User: The target is a cytochrome c domain-containing protein from Acidimicrobiales, possibly just one domain of it. Its sequence is: MRRRTRSSTALLAVVFAIAGCTDDAPSLSARAEEGKALAQARGCAACHAGVGSDAAIGPSWRGLWGTTVTLDDGSQVVADEAYVRASARTPDAQRRPGDWVRMPTFSPDQLSDTELDLIIAYLRELGDQ

The starting binder is a nanobody: QVQLQESGGGLVQPGGSLRLSCTASESLSNINIVGWYRQISGKERELVARILIMYDHTDYSDSVKGRFTITRDNTKNTVYLQMNSLKRGDTAVYYCNAIVLRRGELYQIWGQGTQVTVSS

Co-folded model of the target and the binder:
């Protein structure tokens, strides 16, 4: 009498999927890192938080990109590339209510369009944080 | 840390002029912004004029624009406020302010203030 009894105990393998929690904000691109360093070297952090200081003289750059900004005439604009560029070139055209400190006008000789493009890259990617 | 010393305040008649001086303990090239503020009795301190040192860029409050001029002399580490066509409403304590950013740290420095009195 040959009895083969193999009890196959089905091992329910509970696979713990270790979901790696990436708790990091997206890292800045090389272009945005260059824009951050340039903004610091050009003194933007003396007035603006979110570029290496907590200055509160001008608006914070933290969370600025893509928001709706109300101007002193009651109109609304999106804080996009055109807004940032106009803030550097024609700041008096885009004043916010209650701003007592005027942002300086930066000529292209003081802050070139290429340099401003780098700063804008930083502002955009800071908004993704 | 940068220190600021104001001078040049005093008593002046309406329509008169004064020059305020703000002397820094360091080269002005080490300072990002120098500003003049004033405090009118019973009011909050308000901006009068400022200069961005790196850019030699000046701004004025609307109440003083065309009457006041901010200038600097790097050889004396001094910022001036020329105040012309003074009005009784310009009576205040005037303060020099410096904004210095070093290695990501913001420093704001105030002078002791100098009294300007516009009275007949």
């Amino acid at each position: 009498m040959r009895r083969r009894t193999r009890s196959s105990t089905a091992l329910l393998a509970v696979v713990f999927a270790i979901a790696g929690c990436t708790d990091d904000a997206p890292s800045l691109s090389a272009r945005a890192e260059e824009g951050k360093a340039l903004a610091q070297a050009r003194g933007c952090a003396a007035c603006h938080a979110g570029v290496g200081s907590d200055a509160a003289i001008g608006p914070s750059w933290r969370g600025l990109w893509g928001t709706t900004v109300t101007l002193d005439d009651g109109s609304q604009v999106v804080a996009d590339e055109a807004y940032v560029r106009a803030s550097a070139r024609t700041p008096d055209a885009q004043r916010r209510p209650g701003d007592w400190v005027r942002m300086p006008t930066f000529s292209p000789d003081q802050l070139s369009d290429t340099e401003l493009d780098l700063i804008i890259a930083y502002l955009r990617e800071l908004g993704d944080q | 840390q940068v220190q600021l010393q104001e001078s040049g305040g005093g008593l002046v008649q309406p329509g008169g002029s004064l020059r305020l001086s703000c002397t820094a303990s360091e080269s002005l090239s080490n300072i990002n912004i120098v500003g003049w503020y004033r405090q009118i009795s019973g009011k909050e301190r308000e901006l009068v004029a400022r200069i961005l040192i790196m850019y030699d860029h000046t701004d004025y409050s609307d109440s003083v624009k065309g009457r006041f001029t901010i200038t600097r002399d790097n050889t004396k580490n001094t910022v001036y406020l020329q105040m012309n066509s003074l009005k009784r409403g310009d009576t205040a304590v005037y303060y020099c302010n410096a904004i210095v950013l070093r290695r990501g740290e913001l420093y704001q420095i105030w002078g002791q203030g100098t009294q300007v009195t516009v009275s007949s």

Where does it sit?

Reply: It covers a helical stretch around target R42 and A46, along with loops that include target I57 and W100 to P104. Numbering runs sequentially along each chain, not by an antibody scheme, and residues are the binder's unless marked as the target's. All structures and binding effects here are computed, not measured.

User: The first step changes Y to R at position 107, in CDR3, where the tyrosine has no steady target contact. Is this variant expected to bind less well than the starting design?

Reply: No, better binding is expected, and this variant becomes the template for further changes. R107 has no steady contact either, and Y55 loses target Q110, so the contacts don't explain the gain.

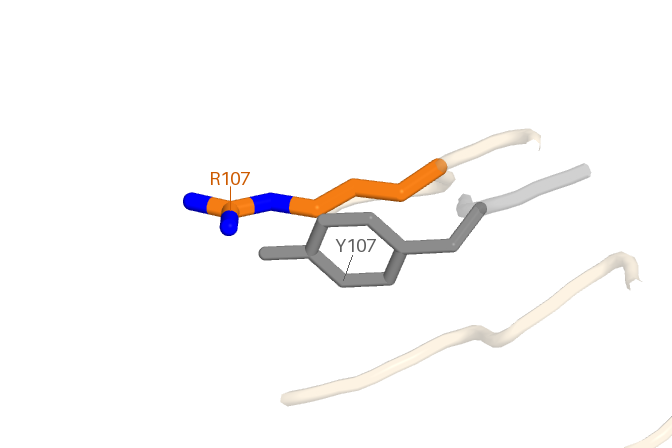
Y to R at position 107, with the old side chain gray and the new one orange; target residues, blue in close-ups, are too distant to appear here. Only one of the repeated predictions is pictured each time, with dashes for its possible hydrogen bonds; some don't hold up in repeat predictions, and the text doesn't count them.

User: N32 in CDR1 rests against target A46. Is N to Q at position 32 predicted to give the target a stronger partner than the template?

Reply: No, a weaker one is predicted, so the template stays. Q32 still touches target A46, and its extra length seems to buy no new interaction in this setting.

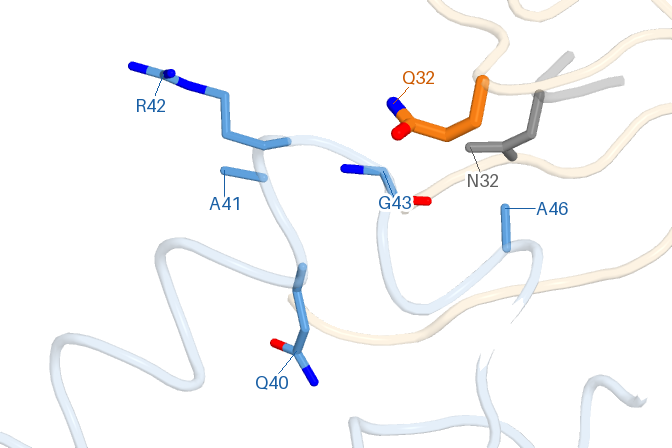
N to Q at position 32, beside target Q40, R42, G43 and A46.

User: L106 in CDR3 lies against target A46, S53 and A55. True or false: L to H at position 106 loosens modelled binding.

Reply: True, it is predicted to bind less tightly, so leucine stays. H106 trades those contacts for a hydrogen bond to target D54, while Y55 regains target Q110. The polar bond probably fails to repay the lost packing.

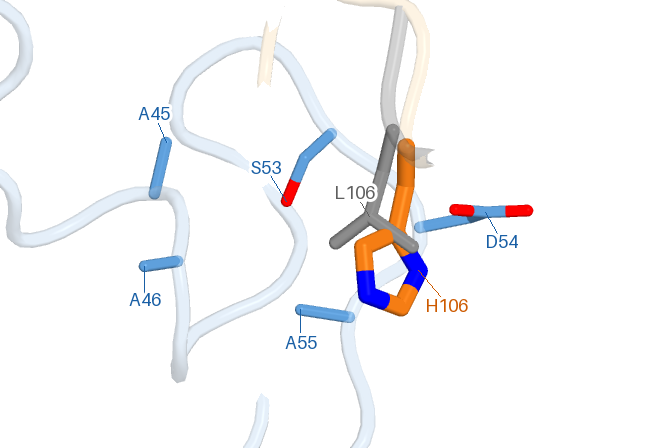
L to H at position 106, near target A46, S53, D54 and A55.

User: Consider N to M at position 32, replacing the asparagine that touches target A46. Does it raise, lower or preserve computed binding?

Reply: It sharply lowers predicted binding and is dropped. The variant has no reliable modelled placement, so contacts can't tell us why.

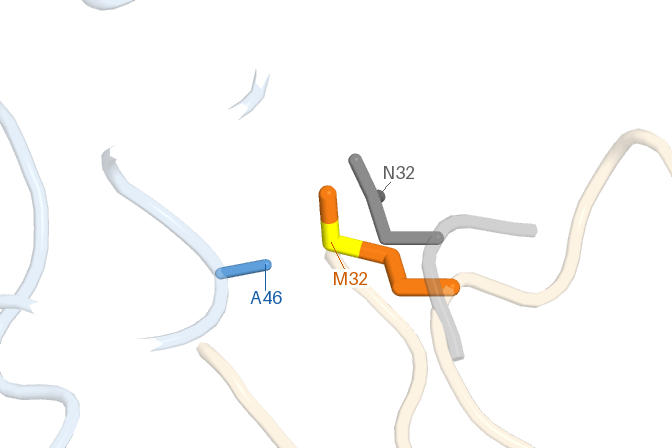
N to M at position 32, with target A46.

User: L52 in CDR2 sits against target P104. Is the variant with L to A at position 52 expected to be worse at binding?

Reply: Yes, far worse in the prediction, so L52 stays. No dependable bound arrangement emerges. Alanine is probably too short to cover the nonpolar proline ring as leucine does.

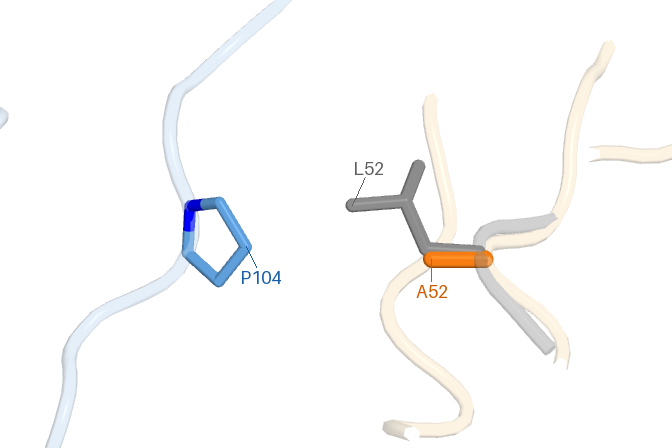
L to A at position 52, laid onto the template's pose beside target P104.

User: The next step pairs R to Y at position 50 with I to T at position 99. R50 in CDR2 touches target V101 and hydrogen-bonds to the backbone of target R102, while I99 in CDR3 touches target I57. Is this variant expected to bind more tightly?

Reply: Yes, it is predicted to bind more tightly, and both changes enter the template. Y50 keeps arginine's contacts and adds target W100, while T99 meets target A46 instead of I57. Elsewhere, L47 gains target I57 and Y55 gains packing against target R42 and Q110, whereas N32, L101 and L106 ease away from target A46, A45 and A55, respectively.

An aromatic ring may suit target W100, and removing a positive charge near target R102 may help, but neither change can be credited alone.

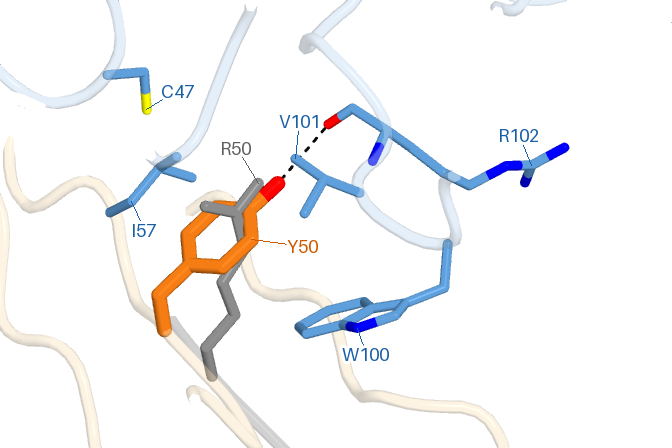
R to Y at position 50, among target I57, W100, V101 and R102.

User: Y55 in CDR2 hydrogen-bonds to the backbone of target R42 and lies against target R42, F106 and Q110. R103 in CDR3 has no steady contact. With Y to F at position 55 and R to G at position 103, is the variant expected to bind less well?

Reply: Yes, it is predicted to bind much less well, and neither is kept. F55 retains only target F106, and G103 makes no lasting contact. Losing the hydroxyl that likely anchors the ring is a plausible cause, though glycine could also loosen CDR3.

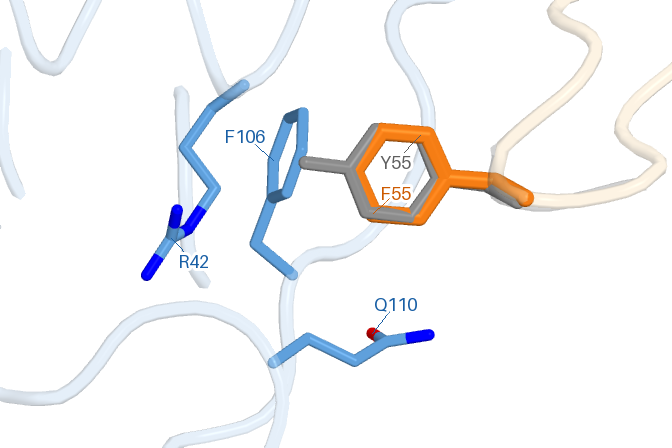
Y to F at position 55, with target R42, F106 and Q110.

User: L52 covers target P104, and Y55 holds target R42, F106 and Q110. Is L to Y at position 52 with Y to M at position 55 predicted to make a stronger partner?

Reply: No, a far weaker one is expected, so the template stands. The binder cannot be placed with confidence. Tyrosine may crowd target P104, and methionine lacks the hydroxyl of Y55; either could be responsible.

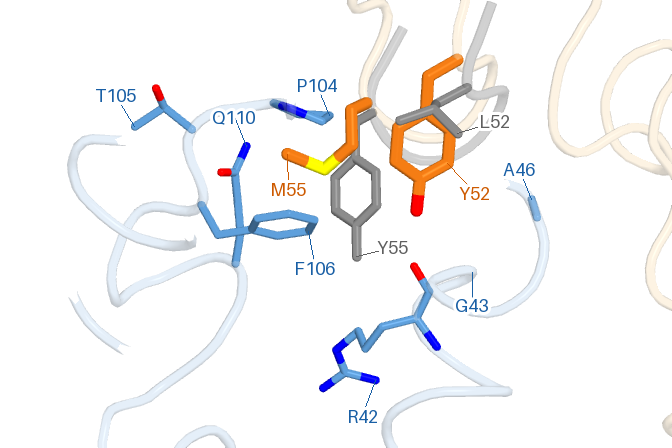
L to Y at position 52 and Y to M at position 55, near target R42, P104, F106 and Q110.

User: D59 in CDR2 touches target W100 and R102, hydrogen-bonding to the latter's backbone. L106 now touches target Q40, A45, G52 and S53. True or false: D to E at position 59 with L to Y at position 106 weakens modelled binding.

Reply: False; predicted binding is roughly equal, and the template is unchanged. E59 still touches both target residues but lacks the hydrogen bond, and Y106 keeps only target S53. Y50 gains target I57, while Y55 loses target Q110. Keeping a negative charge near target R102 may help make the pair tolerable.

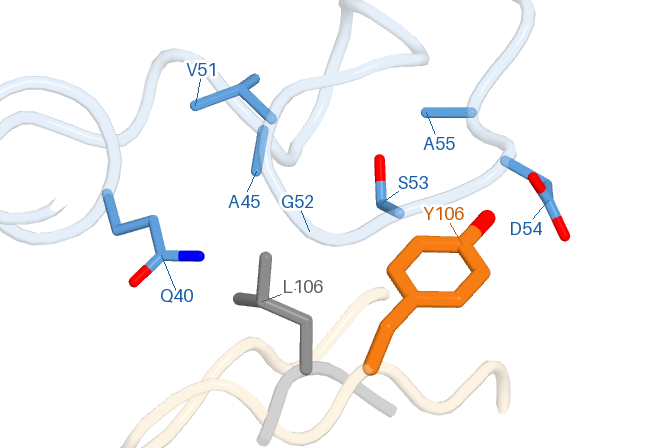
L to Y at position 106, near target Q40, A45, G52 and S53.

User: Consider Y to L at position 50 with G to H at position 104. Y50 engages target W100, V101 and the R102 backbone, while G104 in CDR3 just grazes target Q40. Does the pair raise, lower or preserve predicted binding?

Reply: It lowers computed binding and is set aside. L50 keeps only target V101, and H104 brushes target Q40 and G52. N32, D59 and L106 pick up contacts, while L47, Y55 and L101 give some up. The missing ring and hydrogen bond at position 50 are a likely cause, though H104 may contribute.

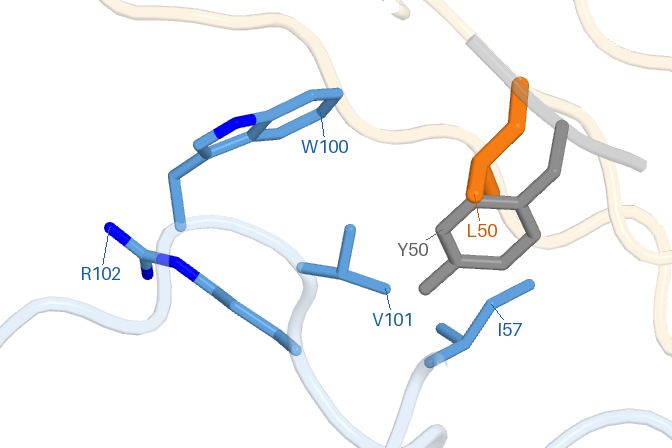
Y to L at position 50, with target I57, W100, V101 and R102.

User: I33 in CDR1 touches target A46, and L101 in CDR3 touches target Q40. Is computed binding worse with I to L at position 33 and L to Y at position 101?

Reply: No, the predictions are comparable, so the template stays. Both contacts survive, L33 also reaches target I57, and Y101 adds a hydrogen bond to target Q40, while L106 loses target G52. Added contacts need not bring a net gain.

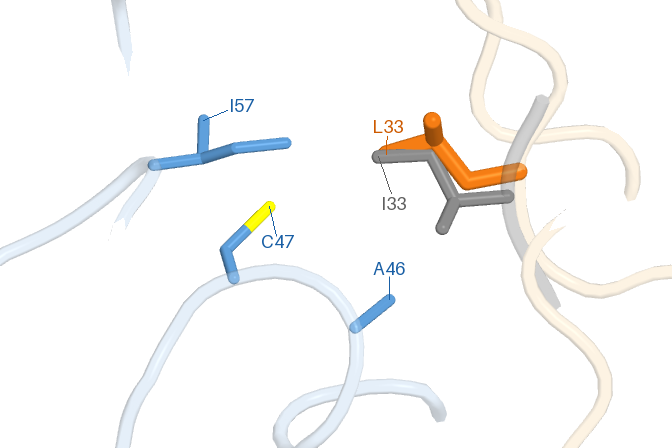
I to L at position 33, beside target A46, C47 and I57.

User: N32 now only skims target Q40, G43 and A46, while L106 rests on target Q40, A45, G52 and S53. Does N to S at position 32 with L to F at position 106 tighten predicted binding?

Reply: No, modelled binding is essentially unchanged, and neither is adopted. S32 grazes target A46, F106 keeps only target S53, and L101 loses target Q40. This template apparently doesn't depend on all of leucine's contacts at position 106.

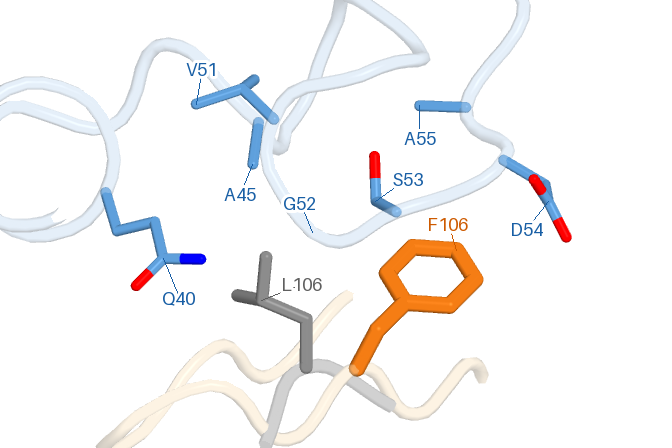
L to F at position 106, near target Q40, A45, G52 and S53.

User: Y50 lies against target W100 and V101 and bonds to the backbone of target R102. Would the variant with Y to E at position 50 be expected to bind less well?

Reply: Yes, its predicted binding is far weaker, so tyrosine stays. No trustworthy pose is found. A carboxylate probably pays heavily for shedding water beside these nonpolar side chains, and it cannot replace the ring's broad surface.

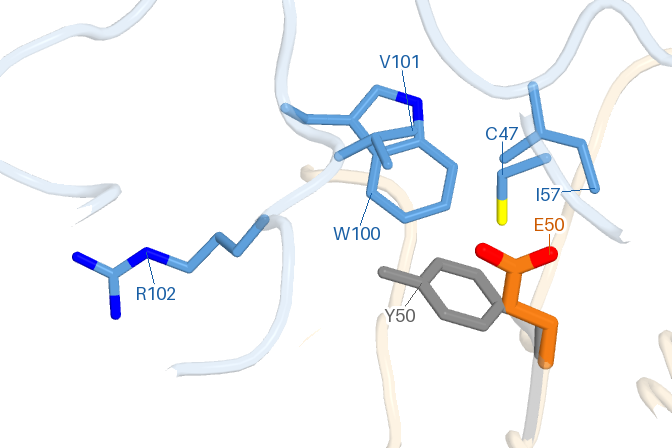
Y to E at position 50, laid onto the template's pose near target I57, W100, V101 and R102.

User: With N32 only lightly touching target Q40, G43 and A46, is N to Q at position 32 expected to give a stronger partner on the present template?

Reply: Yes, a far stronger one is predicted, and it becomes the template. Q32 hydrogen-bonds to the backbone of target Q40, while L106 loses target S53. The same change is unfavorable before Y50 and T99 arrive, so that pair may shift the binder enough for the longer amide to reach the backbone.

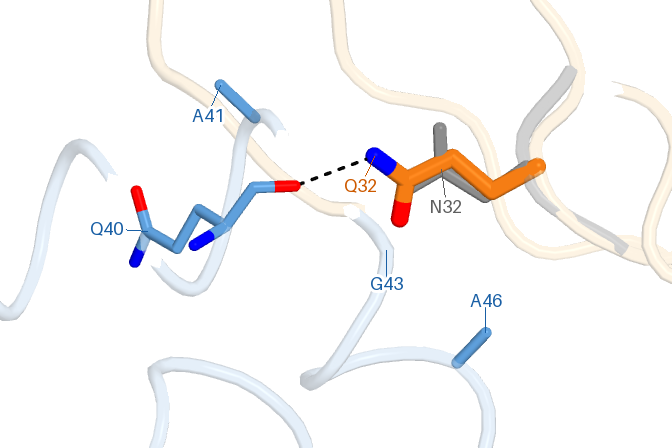
N to Q at position 32, with target Q40, A41, G43 and A46.

User: D59 touches target W100 and R102 and bonds to the latter's backbone. True or false: D to H at position 59 makes modelled binding less tight.

Reply: True, it is predicted to be much less tight, so D59 stays. H59 bonds to the backbone of target W100 instead and touches target W100, V101 and R102. Losing the negative charge beside target R102 probably outweighs the extra packing.

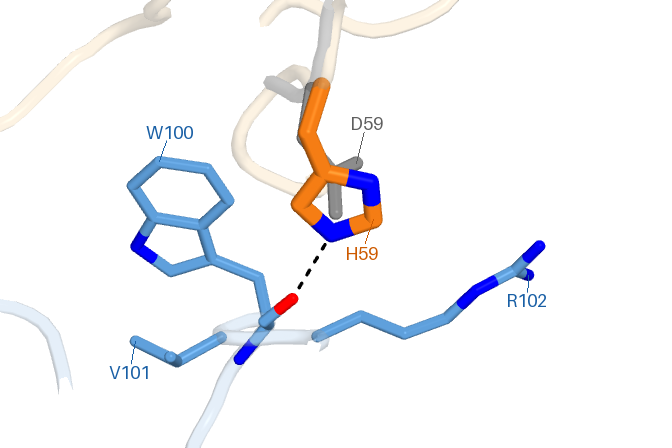
D to H at position 59, beside target W100, V101 and R102.

User: Consider Y to H at position 50 with D to R at position 59. Both old residues touch target W100 and bond to the backbone of target R102. Does this raise, lower or preserve computed binding?

Reply: It greatly lowers expected binding, and neither is kept. The complex has no convincing modelled arrangement. R59 may repel target R102, and histidine offers a smaller, more polar ring, but their effects can't be separated.

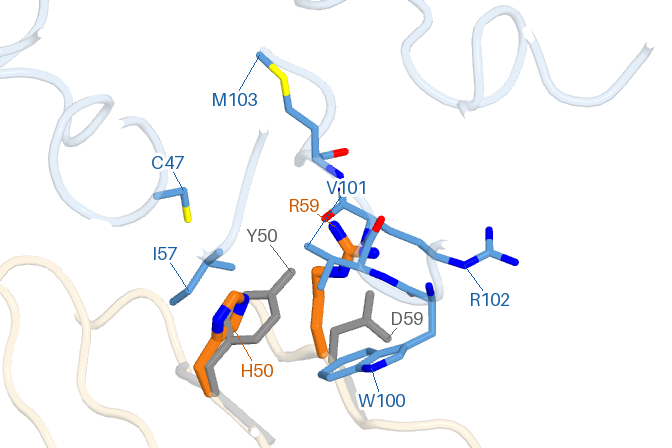
Y to H at position 50 and D to R at position 59, laid onto the template's pose near target W100, V101 and R102.

User: Which design is best overall?

Reply: The one carrying N to Q at position 32, R to Y at position 50, I to T at position 99 and Y to R at position 107. It is predicted to bind far better than the start, with a confidently modelled interface. Its sequence is: QVQLQESGGGLVQPGGSLRLSCTASESLSNIQIVGWYRQISGKERELVAYILIMYDHTDYSDSVKGRFTITRDNTKNTVYLQMNSLKRGDTAVYYCNATVLRRGELRQIWGQGTQVTVSS

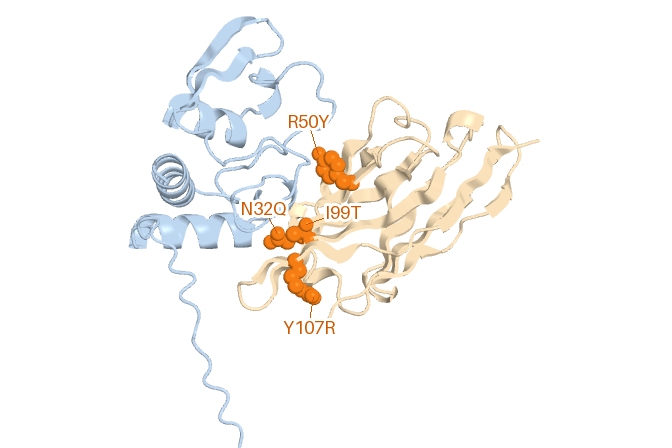
The whole final complex, with the target pale blue, the binder pale orange and the changed side chains as orange spheres.

User: What does this target want from a binder?

Reply: The predictions favor an interface built on CDR2: tyrosine at 50 against target W100 and V101, leucine at 52 over target P104, probably tyrosine at 55 for the backbone of target R42, and an acidic residue at 59 beside target R102. With Y50 and T99 present, they favor glutamine at 32 to reach the backbone of target Q40. They also favor R107, for unclear reasons. Position 106 suits leucine and, in paired changes, tolerates phenylalanine or tyrosine.

They argue against glutamate at 50, alanine at 52 and histidine at 59 and, at least on the earlier template, methionine at 32 and histidine at 106. Every variant that replaces Y50, L52 or Y55 is predicted to bind more weakly.